Interviewer: What is the target?

Designer: The small subunit of acetolactate synthase 2 from Alkalimarinus, or perhaps one domain of it. Such subunits regulate the enzyme that starts branched-chain amino acid synthesis.

Interviewer: Here are the two chains at the outset.
Target: MSQMNKTQTTIQCNVENTPAILERLLRTIRVRGFALENLAMKTNDQNLDIELNVCGERNITMLVNQLNKLVDVNHIYLADDAANERMSA
Starting binder, 69 residues: DKEEDESREEKLIFWFIIIFQAIRGYKNPPDINIKARDDDGKELEIKFSKDEEEEIEELLKYLEKFLKD

Backbone model:
């Protein structure tokens, strides 16, 4: 029986280019009980492309829903192997 | 203003400080790899290791003067 442990998930975000958005993203992840294992960010004049590797025992869909409610978040989706077949909902 | 664009290194450091301050609430902050690319395609990569926390803390104190607005 494999361990029923933390689930590692990759979240990809496109957000407005503001200094405060990273703090909001990371605080929300922490408050929701997820650990951050890696952060990658690409910046341009208009937007930030952020990739987050998070780990936690809680429902990742709820985390994504909370992140989508943040001000200045344009788009968030889960980037995993199952995502190669885009879910319609 | 183009002169403010030349301070983009300061903006990248500011984002690093924001990330570092946010992860201090975590019990065991992970290693962080920050890649930032500007409009010219130049890349800056900053890696933060949990073993370097004291050195980063001193750097942040120095750089917080640039964030005082």
């Amino acid at each position: 029986m494999s361990q029923m442990n933390k689930t590692q998930t990759t979240i990809q975000c496109n957000v407005e280019n503001t200094p405060a958005i990273l703090e909001r993203l990371l605080r929300t992840i922490r408050v929701r009980g997820f650990a951050l294992e890696n952060l990658a960010m690409k910046t341009n004049d208009q937007n930030l492309d952020i990739e987050l590797n998070v780990c936690g025992e809680r429902n990742i869909t709820m985390l994504v829903n909370q992140l989508n409610k943040l001000v200045d978040v344009n788009h968030i989706y889960l980037a995993d192997d199952a995502a190669n077949e885009r879910m319609s909902a | 203003d183009k002169e403010e664009d030349e301070s983009r290194e300061e903006k990248l450091i500011f984002w690093f400080i924001i990330i570092f301050q946010a992860i201090r609430g975590y019990k065991n902050p992970p290693d962080i790899n920050i890649k930032a690319r500007d409009d010219d395609g130049k890349e800056l990569e900053i890696k933060f290791s949990k073993d370097e926390e004291e050195e980063i803390e001193e750097l942040l104190k120095y750089l917080e003067k640039f964030l005082k607005d």

Interviewer: Where on the target is the site?

Designer: It combines a helix, Pro19 to Arg30, with a strand, Ala35 to Thr43, plus Leu48 and nearby loops. Leu22, Leu26, Leu36, Leu39 and Met41 make it largely greasy, while Glu23, Arg30 and Asp45 add charge. Everything we discuss, structures and rankings alike, is computed from predicted complexes judged at the interface; nothing is measured.

Interviewer: Design 1 carries four mutations: p.Ile18Leu and p.Ile19Phe on the binder's first helix, p.Pro30Phe in the following loop, and p.Arg37Glu on its first strand. How does it do?

Designer: It underperforms the template in silico, so the starting design remains the template. There, Ile18 packs against target Leu22 and Glu23, Ile19 against Leu22, Leu26 and Leu39, and Pro30 against Leu36 and Glu37, while Arg37 lies near like-charged Lys42. With the mutations, no reliable complex is predicted. Bulky Phe19 may fit poorly among those leucines, but four changes came together.

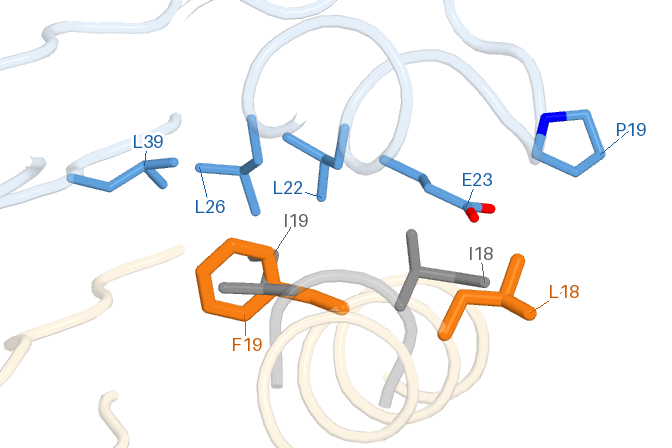
Binder p.Ile19Phe and p.Ile18Leu near target Leu22, Glu23 and Leu26, with the old side chains gray, the new ones orange and the target's residues blue. Only one of the repeated predictions is pictured each time, with dashes for its possible hydrogen bonds; the text counts only contacts that most of the models share.

Interviewer: Design 2 changes two loop residues, p.Asp31Tyr and p.Asp39Arg.

Designer: In silico, this one also falls behind, and the template stays. Asp31 only grazes target Glu37 and Asn38, and Asp39 sits near Asp45, an apparent charge clash. Arg39 should ease that on paper, yet the predicted complex loses its definition. The contacts don't explain why.

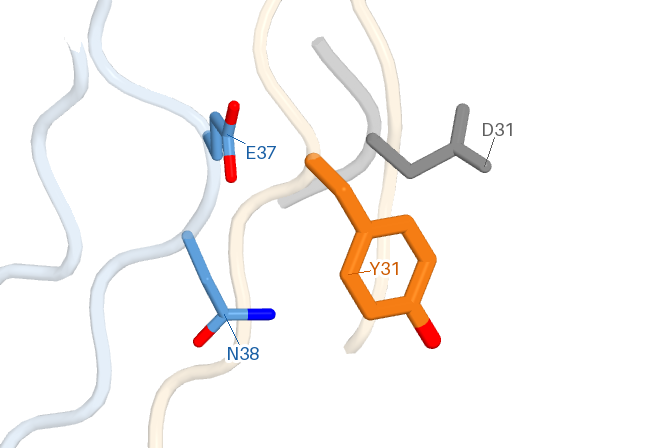
Binder p.Asp31Tyr beside target Glu37 and Asn38.

Interviewer: Design 3 has p.Phe14Met and p.Trp15Leu on the helix, p.Tyr26Ile in the loop and p.Asn33Ile on the strand.

Designer: The template outperforms it in silico and is kept. Phe14 packs on target Pro19, and Trp15 covers Asn17, Pro19, Leu22, Met41 and Leu48. Tyr26 packs on Arg30, Ala35 and Leu36, and its side chain hydrogen-bonds to the backbone of Leu26 and Arg30; Asn33 makes only slight contact. No dependable pose replaces these. Losing three aromatic side chains probably costs contact area, though the set doesn't show which matters most.

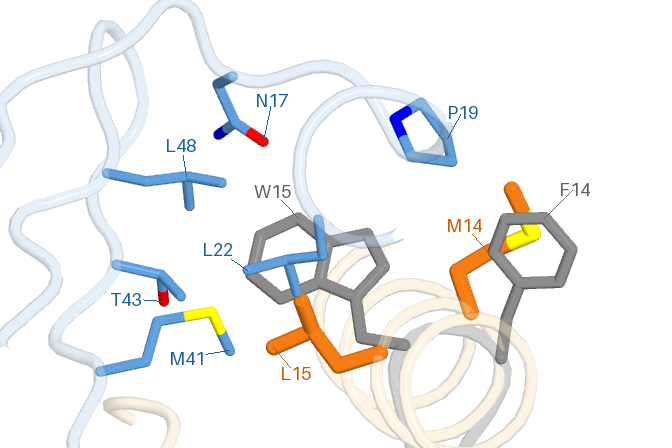
Binder p.Trp15Leu and p.Phe14Met near target Pro19, Leu22 and Met41, with the variant laid onto the earlier pose.

Interviewer: Design 4 pairs p.Ile19Ser on the helix with p.Ala36Leu on the strand.

Designer: It underperforms in silico, leaving the template unchanged. Ile19 fills a space between target Leu22, Leu26 and Leu39, whereas Ala36 merely brushes Met41 and Thr43. The variant has no trustworthy predicted pose. Small, polar Ser19 is a plausible weak point in so greasy a pocket, but the pair isn't separated.

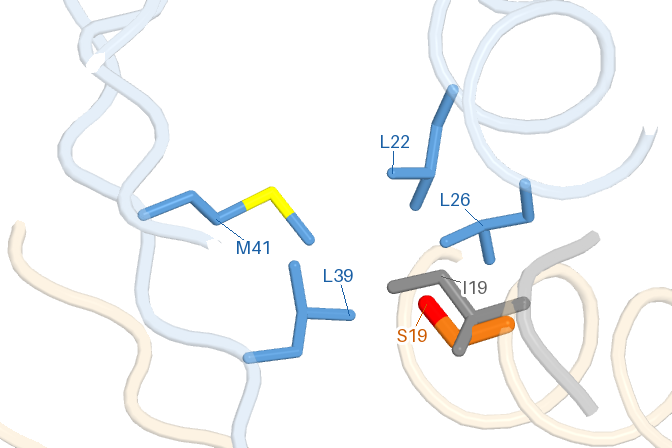
Binder p.Ile19Ser near target Leu22, Leu26, Leu39 and Met41.

Interviewer: Design 5 brings p.Ala22Asn on the helix and p.Lys35Trp on the strand.

Designer: Another design that trails the template in silico and isn't carried forward. Ala22 packs on target Leu26; Lys35 lies at the edge of Met41 and Lys42. Afterwards the model can't place the binder with confidence. Polar Asn22 may suit Leu26 poorly, but Trp35 could equally be responsible.

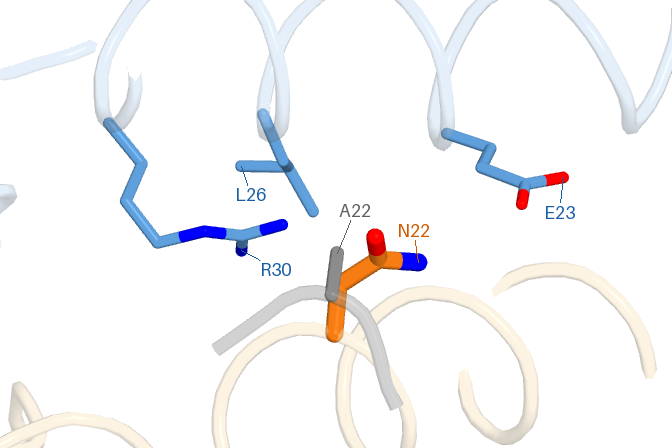
Binder p.Ala22Asn near target Glu23, Leu26 and Arg30.

Interviewer: Design 6 combines p.Gly25Lys, at the helix end, with p.Asp39Glu in the loop.

Designer: It matches the template in silico, so the template is retained. Gly25 hardly meets target Arg30; Lys25 packs on it and forms a salt bridge with Glu23. Glu39 still sits near Asp45, but now packs on Asn44 and hydrogen-bonds to Asp45's backbone. Meanwhile Tyr26 swaps its hydrogen bonds to Leu26 and Arg30 for one to Phe34's backbone, and stops packing on Leu36. Gains and losses may roughly cancel.

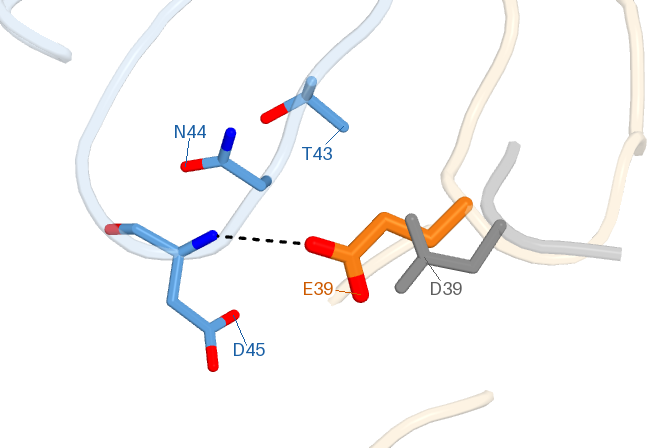
Binder p.Asp39Glu near target Thr43, Asn44 and Asp45, with the old binder laid onto the new pose.

Interviewer: Design 7 keeps that pair of mutations and adds p.Trp15Lys on the helix and p.Tyr26Phe in the loop.

Designer: This design outperforms the template in silico and becomes the new one. Lys15 gives up Trp15's packing on target Pro19 but still packs on Leu22, Met41 and Leu48, and hydrogen-bonds to Asn17. Phe26 loses Tyr26's hydrogen bonds, keeps Arg30, Ala35 and Leu36, and adds Ile29. Lys25 packs on Arg30 despite the like charge, and Glu39 stays near Asp45. As the other pair alone only drew level, positions 15 and 26 probably matter here, though not separably.

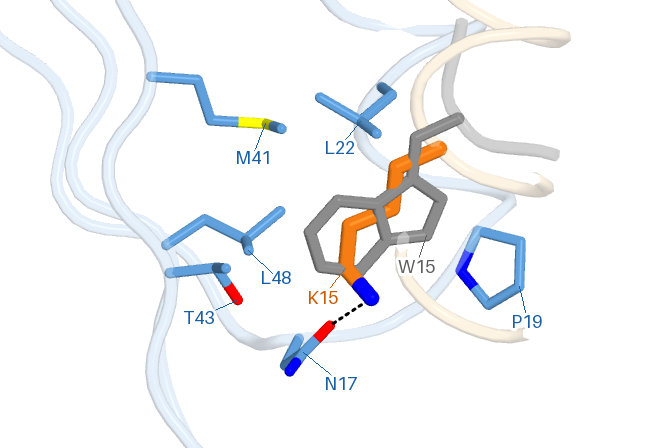
Binder p.Trp15Lys near target Asn17, Leu22, Met41 and Leu48.

Interviewer: Design 8 tries p.Phe26Leu in the loop and p.Arg37Gln on the strand.

Designer: It underperforms by a wide margin in silico, and design 7 stays the template. Phe26 packs on target Ile29, Arg30, Ala35 and Leu36, while Arg37 barely reaches Thr43. The variant yields no well-defined complex. Leu26 lacks the flat aromatic ring, which is a likely loss, though Gln37 came with it.

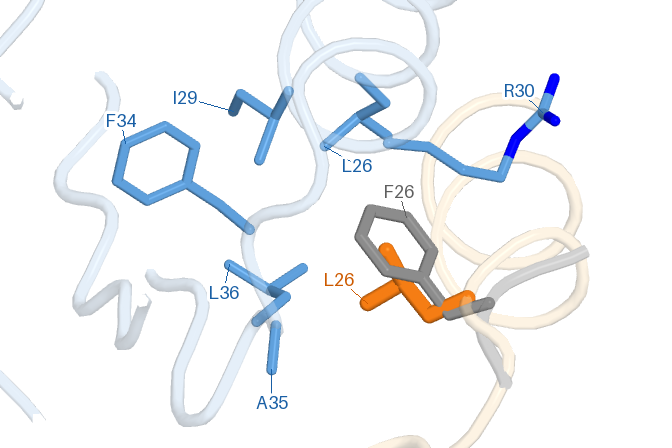
Binder p.Phe26Leu near target Ile29, Arg30, Ala35 and Leu36, with the variant laid onto the earlier pose.

Interviewer: Design 9 carries p.Ile32Thr on the first strand and p.Lys47Arg on the second.

Designer: It ranks above the template in silico and takes its place. Ile32 only skims target Leu39, whereas Thr32 packs on Leu36 and its side chain hydrogen-bonds to that residue's backbone. Position 47 has no steady target contact before or after. Nearby, Asn33 gains a backbone pairing with Glu37, and Pro30 shifts from Leu36 and Glu37 to Ala35. Thr32's small polar side chain plausibly helps, but it isn't tested alone.

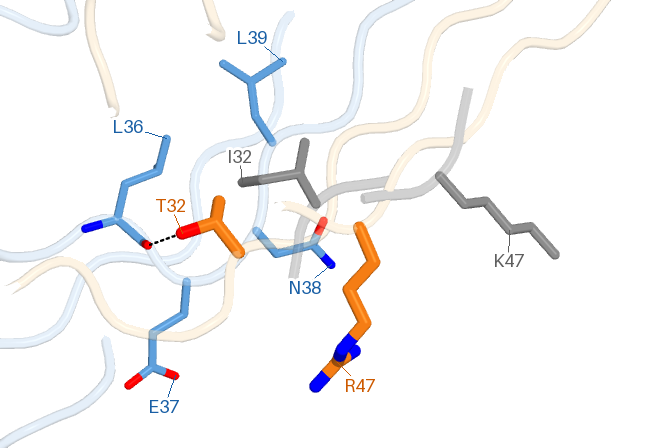
Binder p.Ile32Thr and p.Lys47Arg, with target Leu36, Glu37, Asn38 and Leu39.

Interviewer: Design 10 holds p.Glu4Ala on the helix, plus p.Phe26Tyr and p.Glu39Lys in loops.

Designer: In silico it falls far short of the template, which stands. Glu4 has no steady target contact. Phe26 packs on target Ile29, Arg30 and Ala35, and Glu39 on Asn44, close to Asp45. The new complex isn't predicted with any certainty. Lys39 ought to suit Asp45 by charge, so the contacts leave this result unexplained.

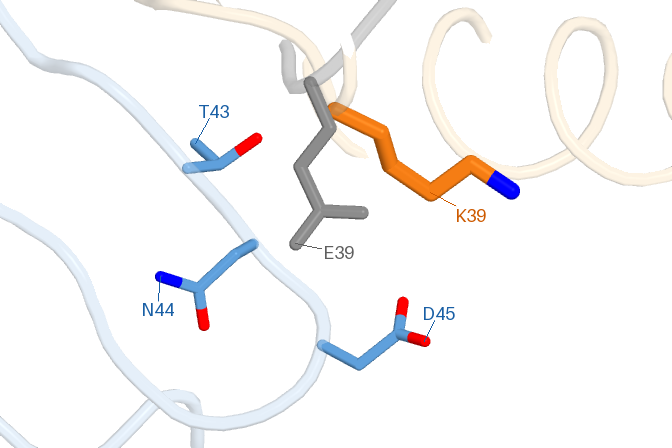
Binder p.Glu39Lys near target Thr43, Asn44 and Asp45, with the variant laid onto the earlier pose.

Interviewer: Design 11 introduces p.Ile18Leu on the helix, with p.Ile34Leu and p.Lys35Glu on the strand.

Designer: The template outperforms it by far in silico and remains. Ile18 packs on target Glu23, Ile34 on Leu39, and Lys35 pairs through its backbone with Leu39 and Met41. None of this survives in a reliable pose. Leu is much like Ile in size and greasiness, so Glu35's reversed charge is the sharper change, but its role isn't isolated.

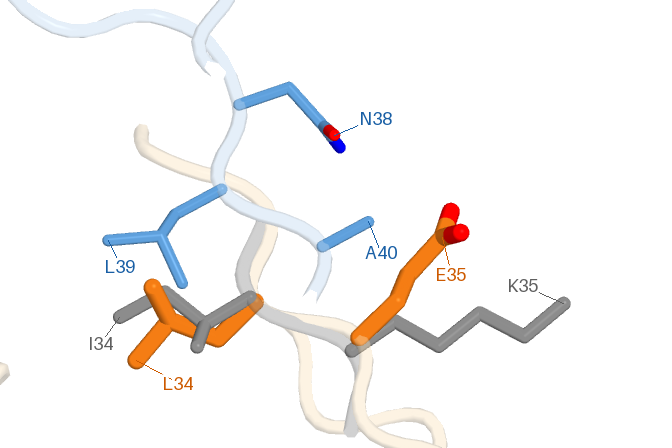
Binder p.Lys35Glu and p.Ile34Leu near target Asn38, Leu39 and Ala40.

Interviewer: Design 12 mutates p.Ser7Arg and p.Glu9Met on the helix, and p.Asp38Asn on the strand.

Designer: It outperforms the template in silico and is carried forward. Yet positions 7 and 9 have no steady target contact either way, and Asn38 only grazes Thr43, as Asp38 does. The direct contacts don't explain the gain.

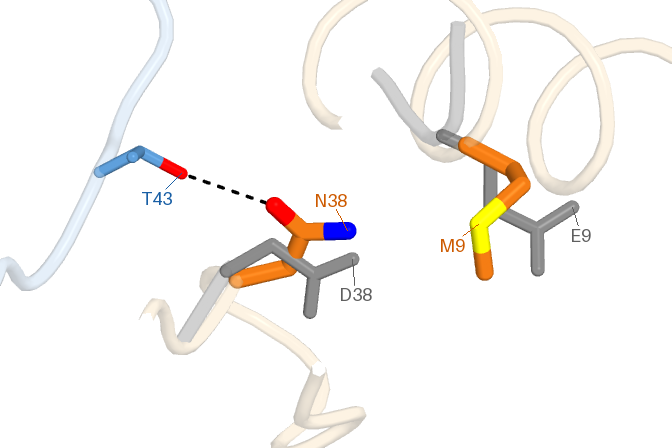
Binder p.Asp38Asn and p.Glu9Met, with target Thr43.

Interviewer: Design 13 makes p.Phe20Leu on the helix and p.Arg37Val on the strand.

Designer: This one beats the template in silico and replaces it. Position 20 has no steady target contact. Val37 keeps Arg37's backbone hydrogen bonds with target Met41 and Thr43, so Arg's charge seems dispensable there. Elsewhere Phe26 regains Leu36, while Ile34 leaves Leu39 and Ala36 leaves Met41. That mixture doesn't settle the cause.

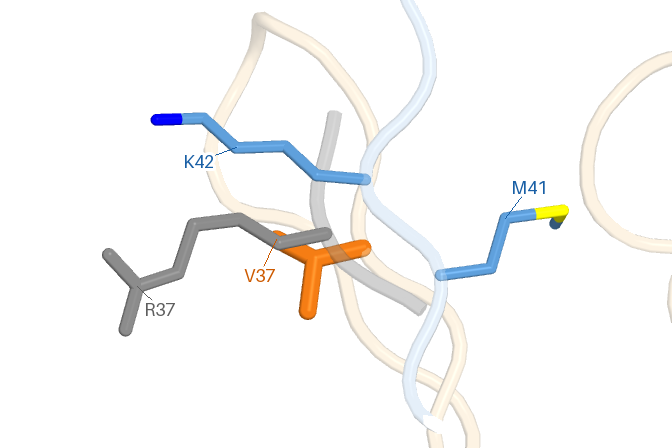
Binder p.Arg37Val near target Met41 and Lys42.

Interviewer: Design 14 trims two helix residues, p.Ile19Val and p.Ile23Val, and enlarges two on the strand, p.Ala36Met and p.Asn38Gln.

Designer: It performs on a par with the template in silico, and isn't carried forward. Val19 holds target Leu22, Leu26 and Leu39 but drops Met41; Val23 loosens its packing on Leu36. In return, Met36 packs on Met41 and Gln38 on Thr43. Less bulk on the helix and more on the strand may balance out.

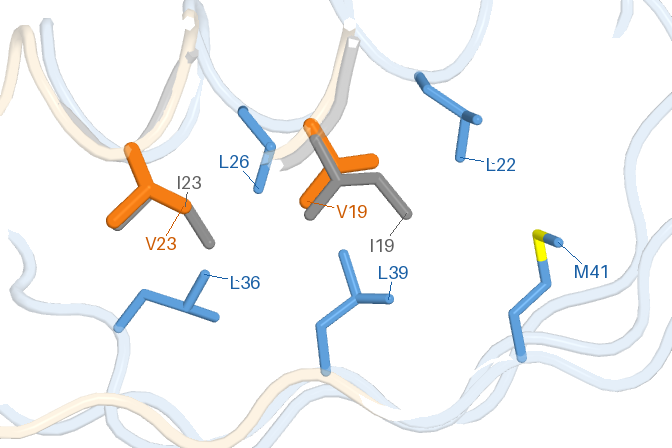
Binder p.Ile19Val and p.Ile23Val near target Leu22, Leu26, Leu36, Leu39 and Met41.

Interviewer: Design 15 has p.Glu10Arg and p.Ala22Glu on the helix, with p.Lys35Arg and p.Ala36Leu on the strand.

Designer: It outperforms the template in silico and becomes the template. Arg10 makes no steady target contact, and Arg35 keeps Lys35's backbone pairing with target Leu39 and Met41. Leu36 now packs on Met41, which Ala36 barely met, while Ile19 moves off it. Glu22 still packs on Leu26 and also on Glu23, despite the like charge, and Lys25 loses its salt bridge with Glu23. Larger, greasy Leu36 is a reasonable contributor, but not a proven one.

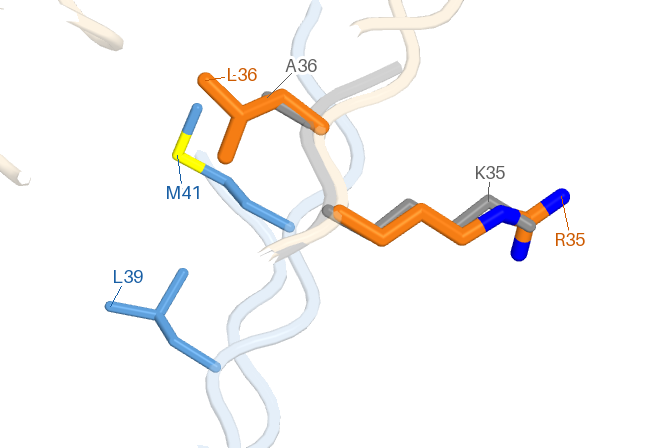
Binder p.Lys35Arg and p.Ala36Leu near target Leu39 and Met41.

Interviewer: Design 16 changes p.Phe14Tyr and p.Ile18Val on the helix, and p.Thr32Leu and p.Asn33Gly on the strand.

Designer: It underperforms heavily in silico, so design 15 is still the template. Tyr14 loses Phe14's faint touch on target Pro19, and Val18 packs only on Glu23. Leu32 keeps Leu36 and Glu37 and adds Asn38, but cannot replace Thr32's side-chain hydrogen bond to Leu36's backbone. Gly33 retains the backbone pairing with Glu37 and Leu39. The missing hydrogen bond may contribute, but seems small for so large a drop.

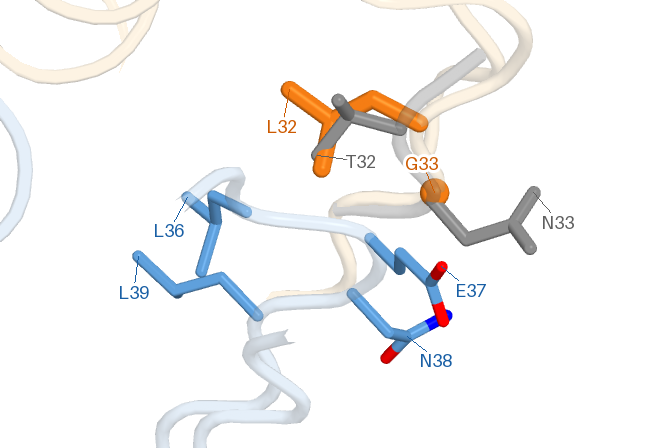
Binder p.Thr32Leu and p.Asn33Gly near target Leu36, Glu37, Asn38 and Leu39.

Interviewer: Which design comes out on top?

Designer: Design 15, which far outperforms the starting design in silico.
Its sequence: DKEEDERRMRKLIFKFIIILQEIRKFKNPPDTNIRLVNEDGKELEIRFSKDEEEEIEELLKYLEKFLKD

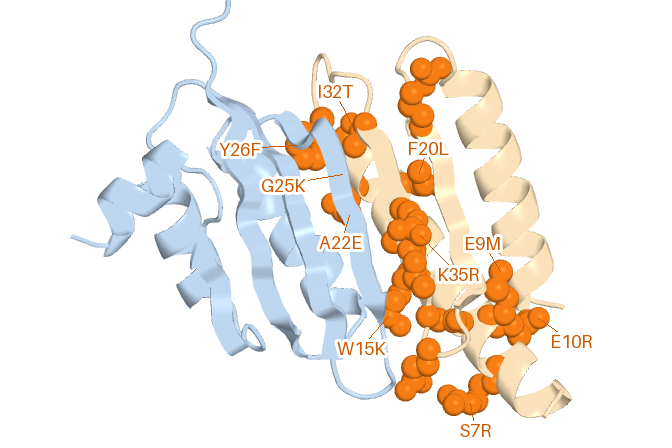
The whole final complex, with the target pale blue, the binder pale orange and the side chains that differ from the start as orange spheres.

Interviewer: So what does this target want from a binder?

Designer: The predictions favor a greasy helix face, with Ile19 against target Leu22, Leu26 and Leu39. Val19 appears in a design that holds level, while Phe19 and Ser19 appear only in ones that fall behind. Position 26 favors an aromatic: both designs with Ile or Leu there do worse, and the choice between Phe and Tyr remains open. Lys15 can pack on Leu22, Met41 and Leu48 while hydrogen-bonding to Asn17.

On the strand, Thr32 suits Leu36, and Leu36 of the binder suits Met41. Backbone pairing runs through Asn33, Arg35 and Val37; Glu or Trp at 35, and Glu or Gln at 37, appear only in losing designs. Near Asp45, the final model has salt bridges from Arg7 and Lys11. Yet position 39 defies simple charge logic: designs with Arg or Lys there do worse, while Glu is tolerated.

Avoid, then, polar or oversized residues at 19, losing the ring at 26, and assuming opposite charge always helps. Most mutations came in groups, so these are leanings rather than rules, and actual binding remains unknown.